# Mutating a nanobody against a Nocardia SRPBCC family protein

This site on an SRPBCC family protein from Nocardia poses a mixed chemical problem. Its loops and helices present greasy side chains, exposed backbone and charged groups, so a binder has to bury nonpolar surface without stranding polar atoms. All structures and binding outcomes here are computed predictions, and none is measured.

Target sequence: MTTFDKAQQYLRGGGVDPNAAVHAIAHRTVHATADTLYDVLSDLASWPAQVRPTISAMAVSGPIAAGTRFDWTQPGGTAHSTLAVVDPGREVSWHGRAMWFTVVHRNVITPGPDSTCTMTSEESMDGVGIRLLYPPAKLERELQAWLADFATAAERRSGRRAD

Starting nanobody: QVKLEESGGGLVQAGGSLRLSCAASERSFNIIFTAWFRQAPGAEREFVAVIFFTIDETYYADSVKGRFTISRDNAKVTVYLQMNNLKREDTAVYFCAVAEIVPSSGDFNYGFYWGQGTQVTVSS

Backbone model:
Amino acid sequence: MTTFDKAQQYLRGGGVDPNAAVHAIAHRTVHATADTLYDVLSDLASWPAQVRPTISAMAVSGPIAAGTRFDWTQPGGTAHSTLAVVDPGREVSWHGRAMWFTVVHRNVITPGPDSTCTMTSEESMDGVGIRLLYPPAKLERELQAWLADFATAAERRSGRRAD
Amino acid sequence: QVKLEESGGGLVQAGGSLRLSCAASERSFNIIFTAWFRQAPGAEREFVAVIFFTIDETYYADSVKGRFTISRDNAKVTVYLQMNNLKREDTAVYFCAVAEIVPSSGDFNYGFYWGQGTQVTVSS
Repeated sequence: MTTFDKAQQYLRGGGVDPNAAVHAIAHRTVHATADTLYDVLSDLASWPAQVRPTISAMAVSGPIAAGTRFDWTQPGGTAHSTLAVVDPGREVSWHGRAMWFTVVHRNVITPGPDSTCTMTSEESMDGVGIRLLYPPAKLERELQAWLADFATAAERRSGRRAD
Repeated sequence: QVKLEESGGGLVQAGGSLRLSCAASERSFNIIFTAWFRQAPGAEREFVAVIFFTIDETYYADSVKGRFTISRDNAKVTVYLQMNNLKREDTAVYFCAVAEIVPSSGDFNYGFYWGQGTQVTVSS
């Protein structure tokens, strides 16, 4: 079974790579509806302008669906990713490669009361040397920043005045 | 800051061999790894091979495994890429890249530095 096939299996099973050298999970309450957060999360092409300005490049191969590929660049390098779970209002998850590392990343949305939701982000990273470059505590801090950026973008869209 | 210089590229017939070198400046630094990447015309830069100094391990892209060997000279912090049984598909600009530890408050981070590249052309 290929690395690609294993990553697909993990994500479809509701998890990340259980054998990866590095793993982190974080969550955040978002003051927007699950549908609003999903709209922001699934609109990959908008991420550089609307969510994370540090994303310097984004190329999406087609409509947002399972199997769609996307290539994107952040300060740590370029990742080549494939969407594996695209569940409207609930989940956008993918796996990818950056350099020689394999990354599995889940983003799950849980609706809450009073037009709120919880975004949960879970990520595993594996490959030679990954613990030296990306210790779990560093990954957790980066997931918290990831969650904050998506929360801010969703809250802005949900009826906060942009001005 | 690290200055990198690649050398050893050139024109070679398919089946032939080349050895690339990646030399760092004479400055001392804390290298985590040195890696080789390549970029063919019209393609994205892709990983070729890496050597980790701290754990003394190597790793190769599947397309070059068994044909390429990465190695180092500890005294000069020079890294080599021995390329055997070259194929037309190996034609690219080859870049070395170095990651070194950059101490910072609270976290260890690394700096990532690229060389200028050396052309490898494999004729049929």

Numbering runs sequentially along each chain, without an antibody scheme. Initially, binder Phe33 in CDR1, framework Phe47, and Val50, Phe52 and Tyr59 in CDR2 surround target Trp100, while CDR3 reaches target Met99, Leu133 and Arg141. Every mutation is in the binder and is made on the parent sequence, the best design so far.

## Phe52Val + Tyr110Asp

All told, the Phe52Val + Tyr110Asp variant is predicted to bind far more weakly. In the parent, Phe52 covers target Trp100, Val128 and Gly129, and CDR3 Tyr110 lies against target Leu133. The variant has no reliable placement. Shrinking one side chain and putting charge beside leucine could each be responsible.

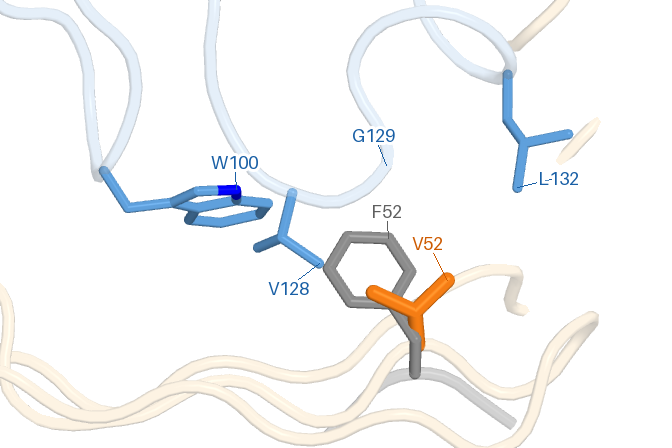
Phe52Val near target Trp100, Val128 and Gly129, with the old side chain gray, the new one orange and target residues blue. In every panel, a dashed line is a polar contact in that particular model; the text goes by what most predictions agree on, which may be fewer bonds.

## Phe33Tyr + Phe52Leu

From what the model says, Phe33Tyr + Phe52Leu likely diminishes binding greatly. Both phenylalanines touch target Trp100, and Phe33 also meets target Leu133. The variant's pose is uncertain, but an added hydroxyl or a missing ring may suit this greasy patch poorly.

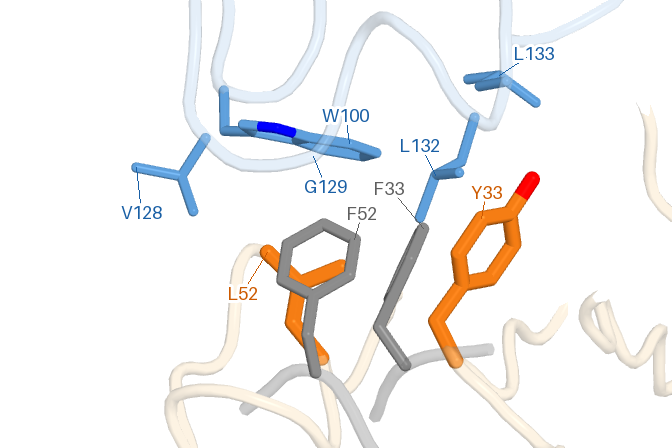
Phe33Tyr and Phe52Leu near target Trp100, Val128 and Leu133.

## Tyr110Leu

There is reason to expect that Tyr110Leu makes binding weaker. Leucine still meets target Leu133, which binder Phe52 now reaches too. The contacts do not explain the decline, though a broad ring may cover this surface better.

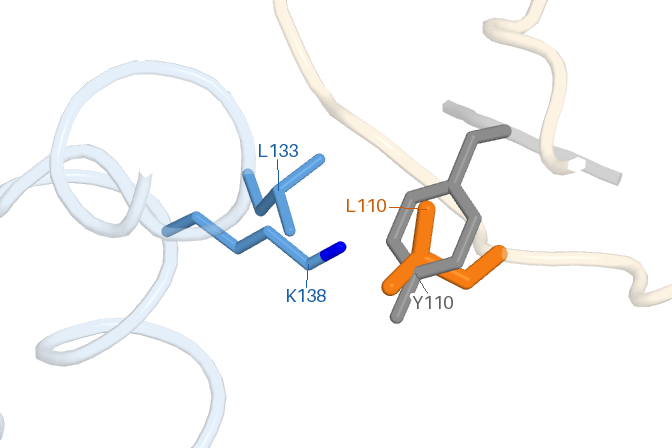
Tyr110Leu beside target Leu133 and Lys138.

## Gly111Lys + Phe112Leu

In the Gly111Lys + Phe112Leu variant, the predicted interaction is strengthened. CDR3 position 111 has no stable target contact before or after. Phe112 rests on target Met99, whereas Leu112 only grazes target Gly76, and binder Phe52 gains target Leu133. These contacts offer no clear explanation or way to divide the credit. Both mutations enter the parent sequence.

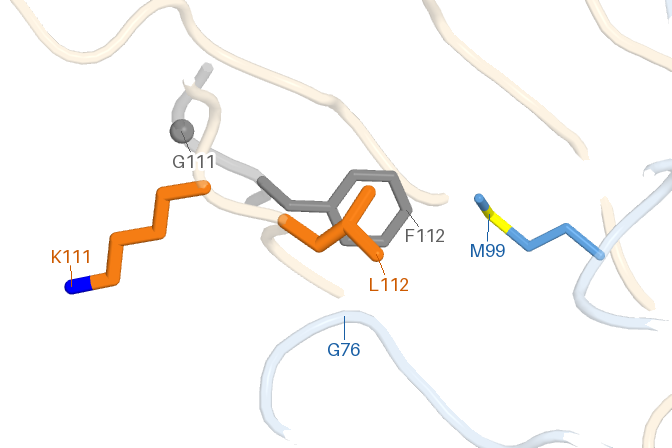
Gly111Lys and Phe112Leu, with target Gly76 and Met99.

## Phe33Leu

Relative to the parent sequence, Phe33Leu is predicted to bind far worse. Leucine still touches target Trp100 and Leu133, but binder Ile32 and Phe52 both lose that target leucine. The ring may organize the packing around it.

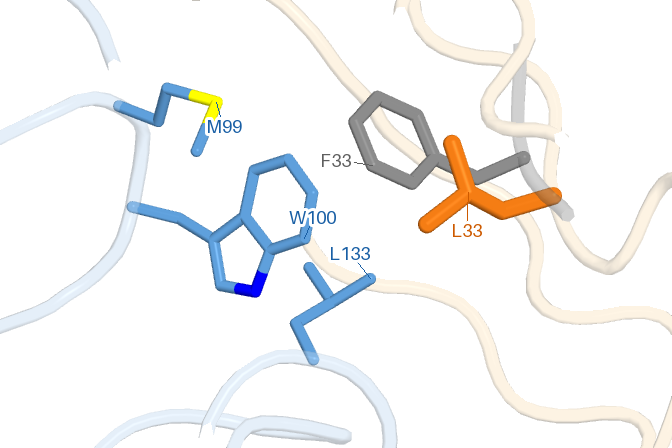
Phe33Leu among target Met99, Trp100 and Leu133.

## Asn109Glu

All told, the Asn109Glu variant is expected to bind about as well as its parent. In CDR3, a glancing contact with target Lys138 becomes a salt bridge. Stripping water from the charges may cancel their attraction. The mutation is not kept.

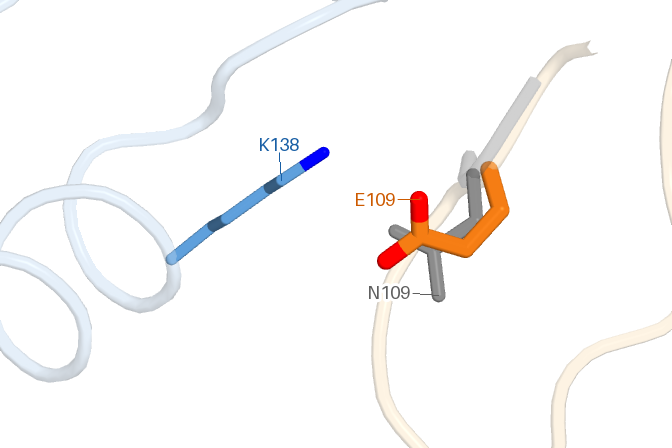
Asn109Glu beside target Lys138.

## Phe33Leu + Tyr110Leu

From what the model says, Phe33Leu + Tyr110Leu likely reduces binding sharply. Leu110 stays on target Leu133, but Leu33 keeps only target Trp100, and binder Ile32 also loses target Leu133. This agrees with the predicted cost of removing either ring alone.

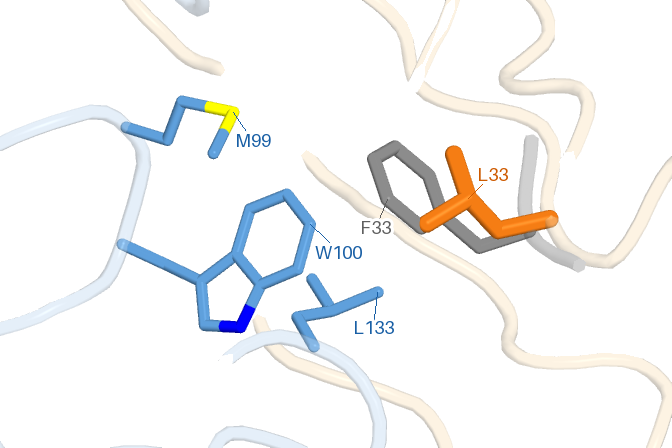
Phe33Leu in the double variant, with target Met99, Trp100 and Leu133.

## Ala35Met + Leu112Tyr

There is reason to expect that Ala35Met + Leu112Tyr makes binding much weaker. CDR1 Ala35 brushes target Trp100 and Leu112 brushes target Gly76, but the variant cannot be placed with confidence. Either larger side chain might crowd the interface.

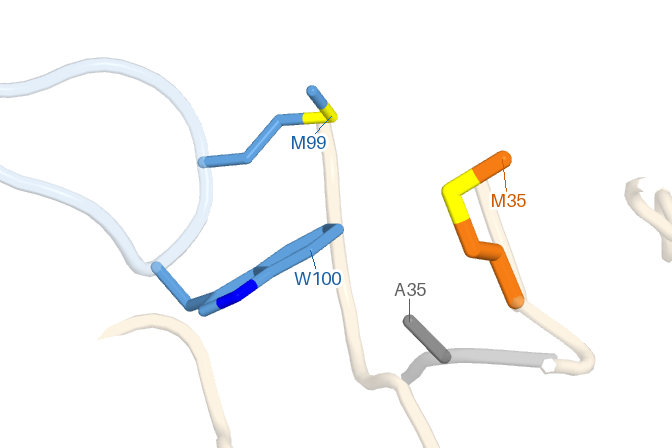
Ala35Met near target Met99 and Trp100.

## Phe33Arg

In the Phe33Arg variant, the predicted interaction is greatly weakened, and no dependable pose emerges. Arginine replaces the ring against target Trp100 and Leu133, where its charge would probably be costly to bury.

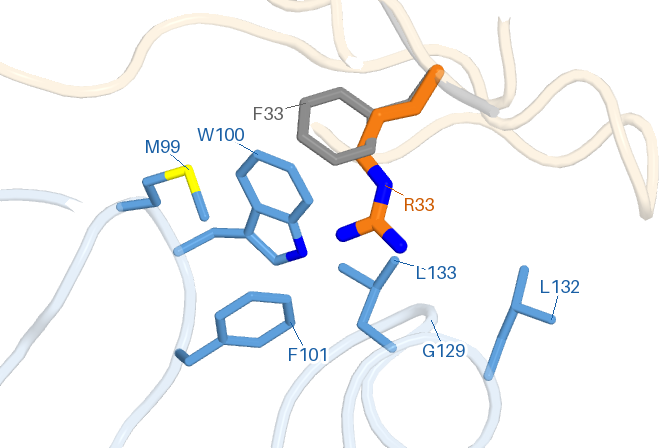
Phe33Arg laid onto the parent's pose, near target Trp100, Phe101 and Leu133.

## Val50Met + Tyr59Ile

Relative to the parent sequence, Val50Met + Tyr59Ile is expected to bind much worse. Both positions still meet target Trp100, and position 59 retains target Val128. However, binder Phe33 loses target Trp100, and binder Phe52 loses target Val128 and Leu133. The new shapes seem to disturb their neighbors despite being nonpolar.

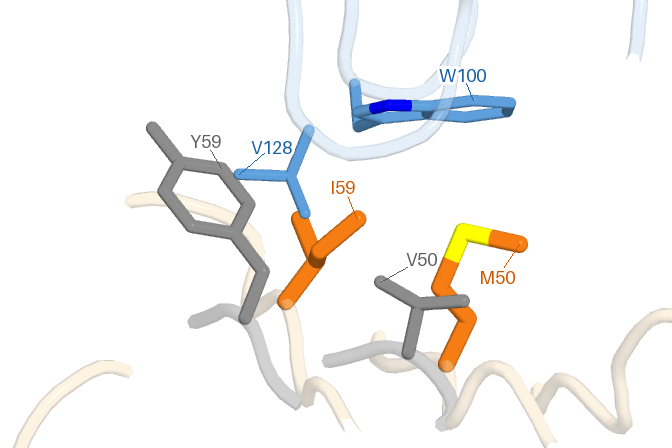
Val50Met and Tyr59Ile beside target Trp100 and Val128.

## Ile55Pro + Tyr110Trp

All told, the Ile55Pro + Tyr110Trp variant is predicted to bind about the same. CDR2 position 55 trades a faint contact with target Gly129 for one with target Leu132. Trp110 keeps target Leu133, hydrogen bonds to its backbone and reaches target Tyr134. Binder Phe108 gains target Pro135, while binder Phe52 loses target Leu133. Another aromatic appears tolerable at 110, but neither mutation is kept.

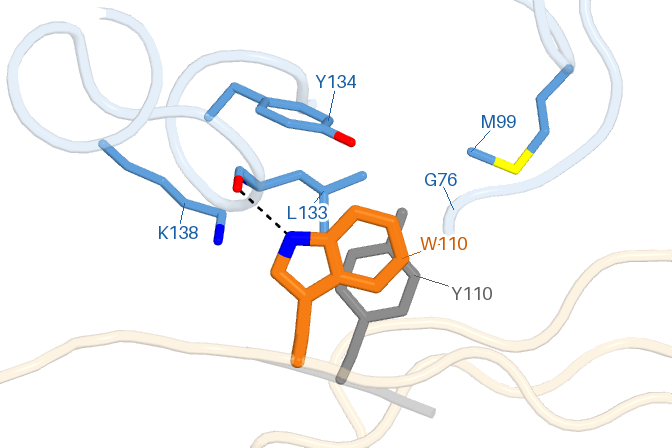
Tyr110Trp near target Leu133, Tyr134 and Lys138.

## Ile32Gly + Asp107Tyr

From what the model says, Ile32Gly + Asp107Tyr likely diminishes binding. Glycine gives up CDR1 packing against target Leu133. In CDR3, the salt bridge to target Arg141 gives way to tyrosine hydrogen bonds with target Arg52 and Gln74 and packing on target Gln74 and Pro75. Binder Ser104 and Asn109 add backbone hydrogen bonds, but the gains apparently fall short of the losses.

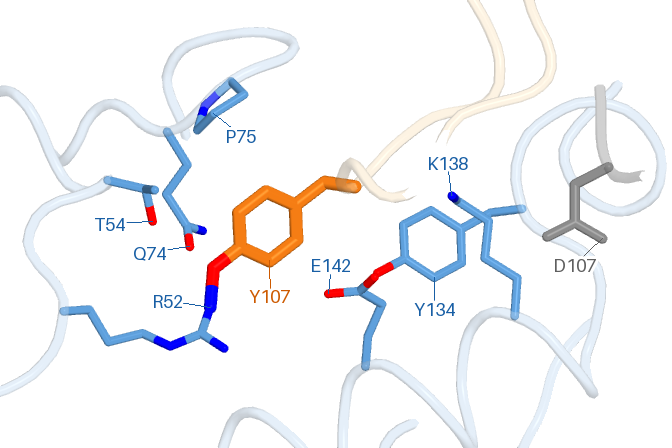
Asp107Tyr with the old binder laid onto the new pose, near target Arg52, Gln74 and Pro75.

## Phe33Leu + Phe52Trp

There is reason to expect that Phe33Leu + Phe52Trp makes binding far weaker. Trp52 keeps the phenylalanine's contacts, adds target Leu132 and hydrogen bonds to the backbone of target Val128. Binder positions 32 and 33 both lose target Leu133. Phe33Leu is already very costly alone, so the tryptophan's own effect is unclear.

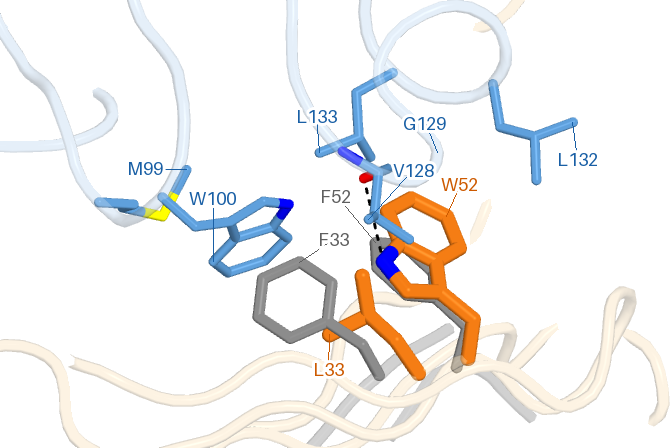
Phe33Leu and Phe52Trp among target Trp100, Val128, Leu132 and Leu133.

## Val50Asp + Ile55Leu

In the Val50Asp + Ile55Leu variant, the modelled interaction is severely weakened, with no trustworthy pose. Val50 lies against target Trp100, while Ile55 only skims target Gly129. Burying a carboxylate is the likelier cause, although it is not tested alone.

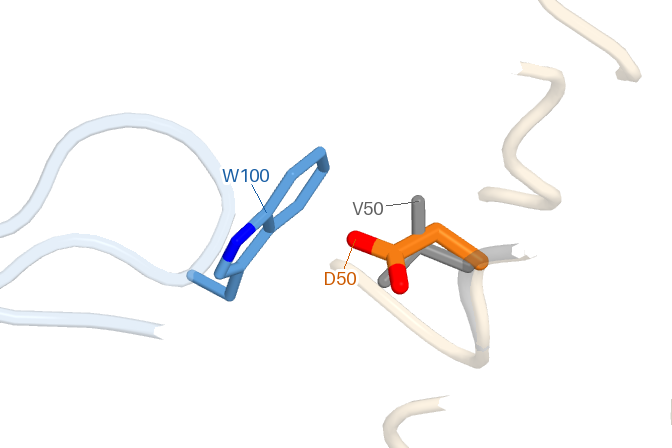
Val50Asp laid onto the parent's pose beside target Trp100.

## Ile101Arg + Phe108Tyr

Relative to the parent sequence, Ile101Arg + Phe108Tyr is predicted to bind better. Ile101 in CDR3 has no lasting target contact, whereas arginine hydrogen bonds to the backbone of target Leu132. The ring at 108 shifts from target Leu132 to Pro135, and its backbone stays bonded to target Lys138. Binder Ile32 gains target Leu132 and binder Gly106 bonds through its backbone to target Arg141, though binder Phe52 loses target Leu133. The added polar contacts may explain the gain. Both mutations are carried forward.

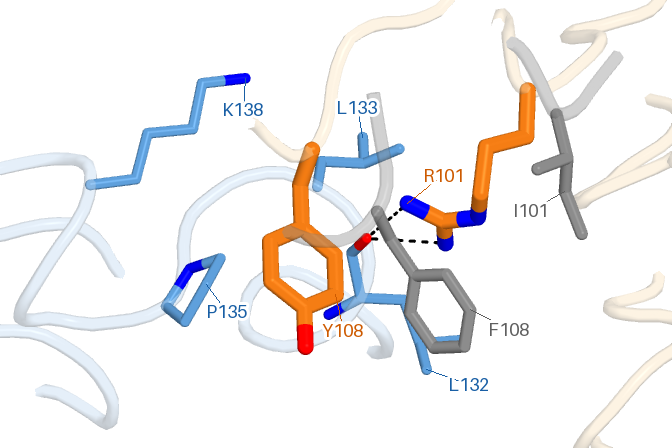
Ile101Arg and Phe108Tyr near target Leu132, Pro135 and Lys138.

## Ala99Met

All told, the Ala99Met variant is predicted to bind more strongly. This CDR3 alanine makes no steady target contact, but methionine reaches target Gly76 and the target's own Met99, plausibly filling vacant space. Binder Asp107 adds a salt bridge to target Lys138 while nearing the like-charged target Glu142, and binder Tyr108 settles against that lysine. Binder Ile32 loses target Leu132 and Leu133, and binder Tyr59 loses target Trp100. The mutation joins the parent sequence.

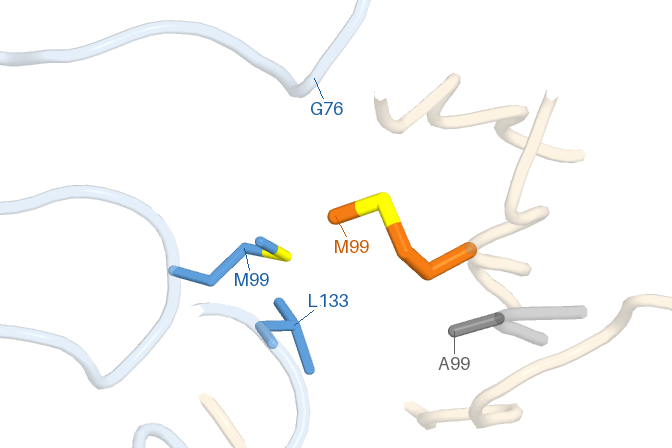
Binder Ala99Met near target Gly76, Met99 and Leu133.

## Val50Gly

From what the model says, Val50Gly likely diminishes binding greatly. Position 50 loses target Trp100, as does binder Ala35. Binder Phe33 loses target Met99 and Leu133, although binder Phe52 and Met99 pick up that leucine. Removing valine probably leaves a gap that unsettles the cluster.

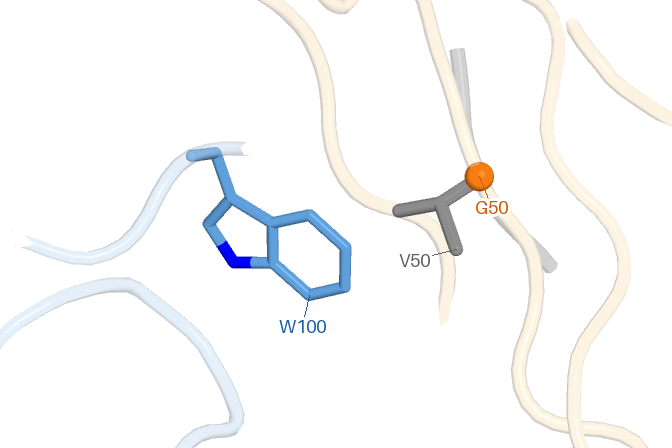
Val50Gly beside target Trp100.

## Asp107Glu + Tyr108Met

There is reason to expect that Asp107Glu + Tyr108Met makes binding much weaker. Glutamate loses the salt bridges to target Lys138 and Arg141 yet stays near target Glu142. Met108 only grazes target Lys138 and lacks the backbone hydrogen bond. Binder Tyr110 loses target Gly76 and Tyr134, and binder Phe33 loses target Leu133, though binder Tyr59 regains target Trp100. Keeping the charge evidently does not guarantee the geometry, but either mutation could be responsible.

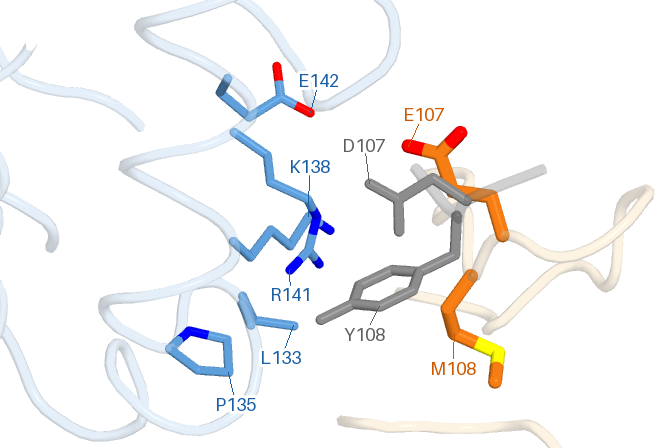
Asp107Glu and Tyr108Met near target Lys138, Arg141 and Glu142.

## What this target wants from a binder

The best design carries Ala99Met, Ile101Arg, Phe108Tyr, Gly111Lys and Phe112Leu, all in CDR3. It has a confidently modelled interface and is predicted to bind far better than the start.

Final nanobody: QVKLEESGGGLVQAGGSLRLSCAASERSFNIIFTAWFRQAPGAEREFVAVIFFTIDETYYADSVKGRFTISRDNAKVTVYLQMNNLKREDTAVYFCAVMERVPSSGDYNYKLYWGQGTQVTVSS

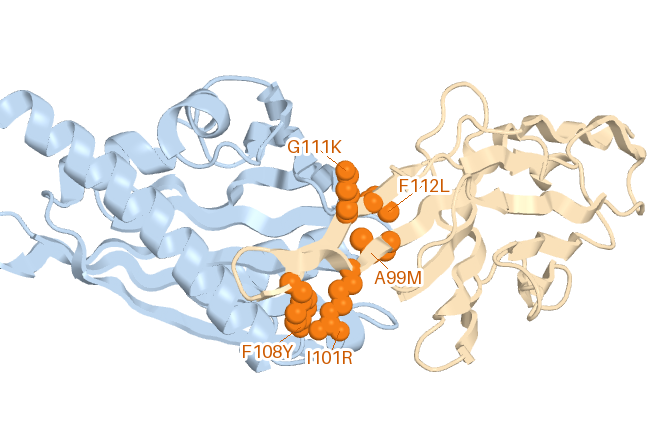
The final complex, with the target pale blue, the binder pale orange and side chains that differ from the start as orange spheres.

The predictions favor a snug nonpolar cradle for target Trp100, formed by binder Phe33, Ala35, Phe37, Phe47, Val50 and Phe52, with binder Tyr59 on target Val128. Single mutations support phenylalanine at 33 and valine at 50; evidence for the others comes from paired mutations or contacts alone.

In CDR3, they favor methionine at 99 against target Gly76 and Met99, with Leu112 nearby, and an aromatic at 110 over target Leu133 and Tyr134. Binder Asp107 pairs with target Lys138 and Arg141, and binder Tyr108 rests on that lysine. Arg101 with Tyr108, and Lys111 with Leu112, are supported only as pairs.

The predictions disfavor charge within the cradle, smaller side chains at 33 or 50, leucine at 110, and changes that break the salt bridges at 107. An extra salt bridge or hydrogen bond does not by itself ensure better predicted binding.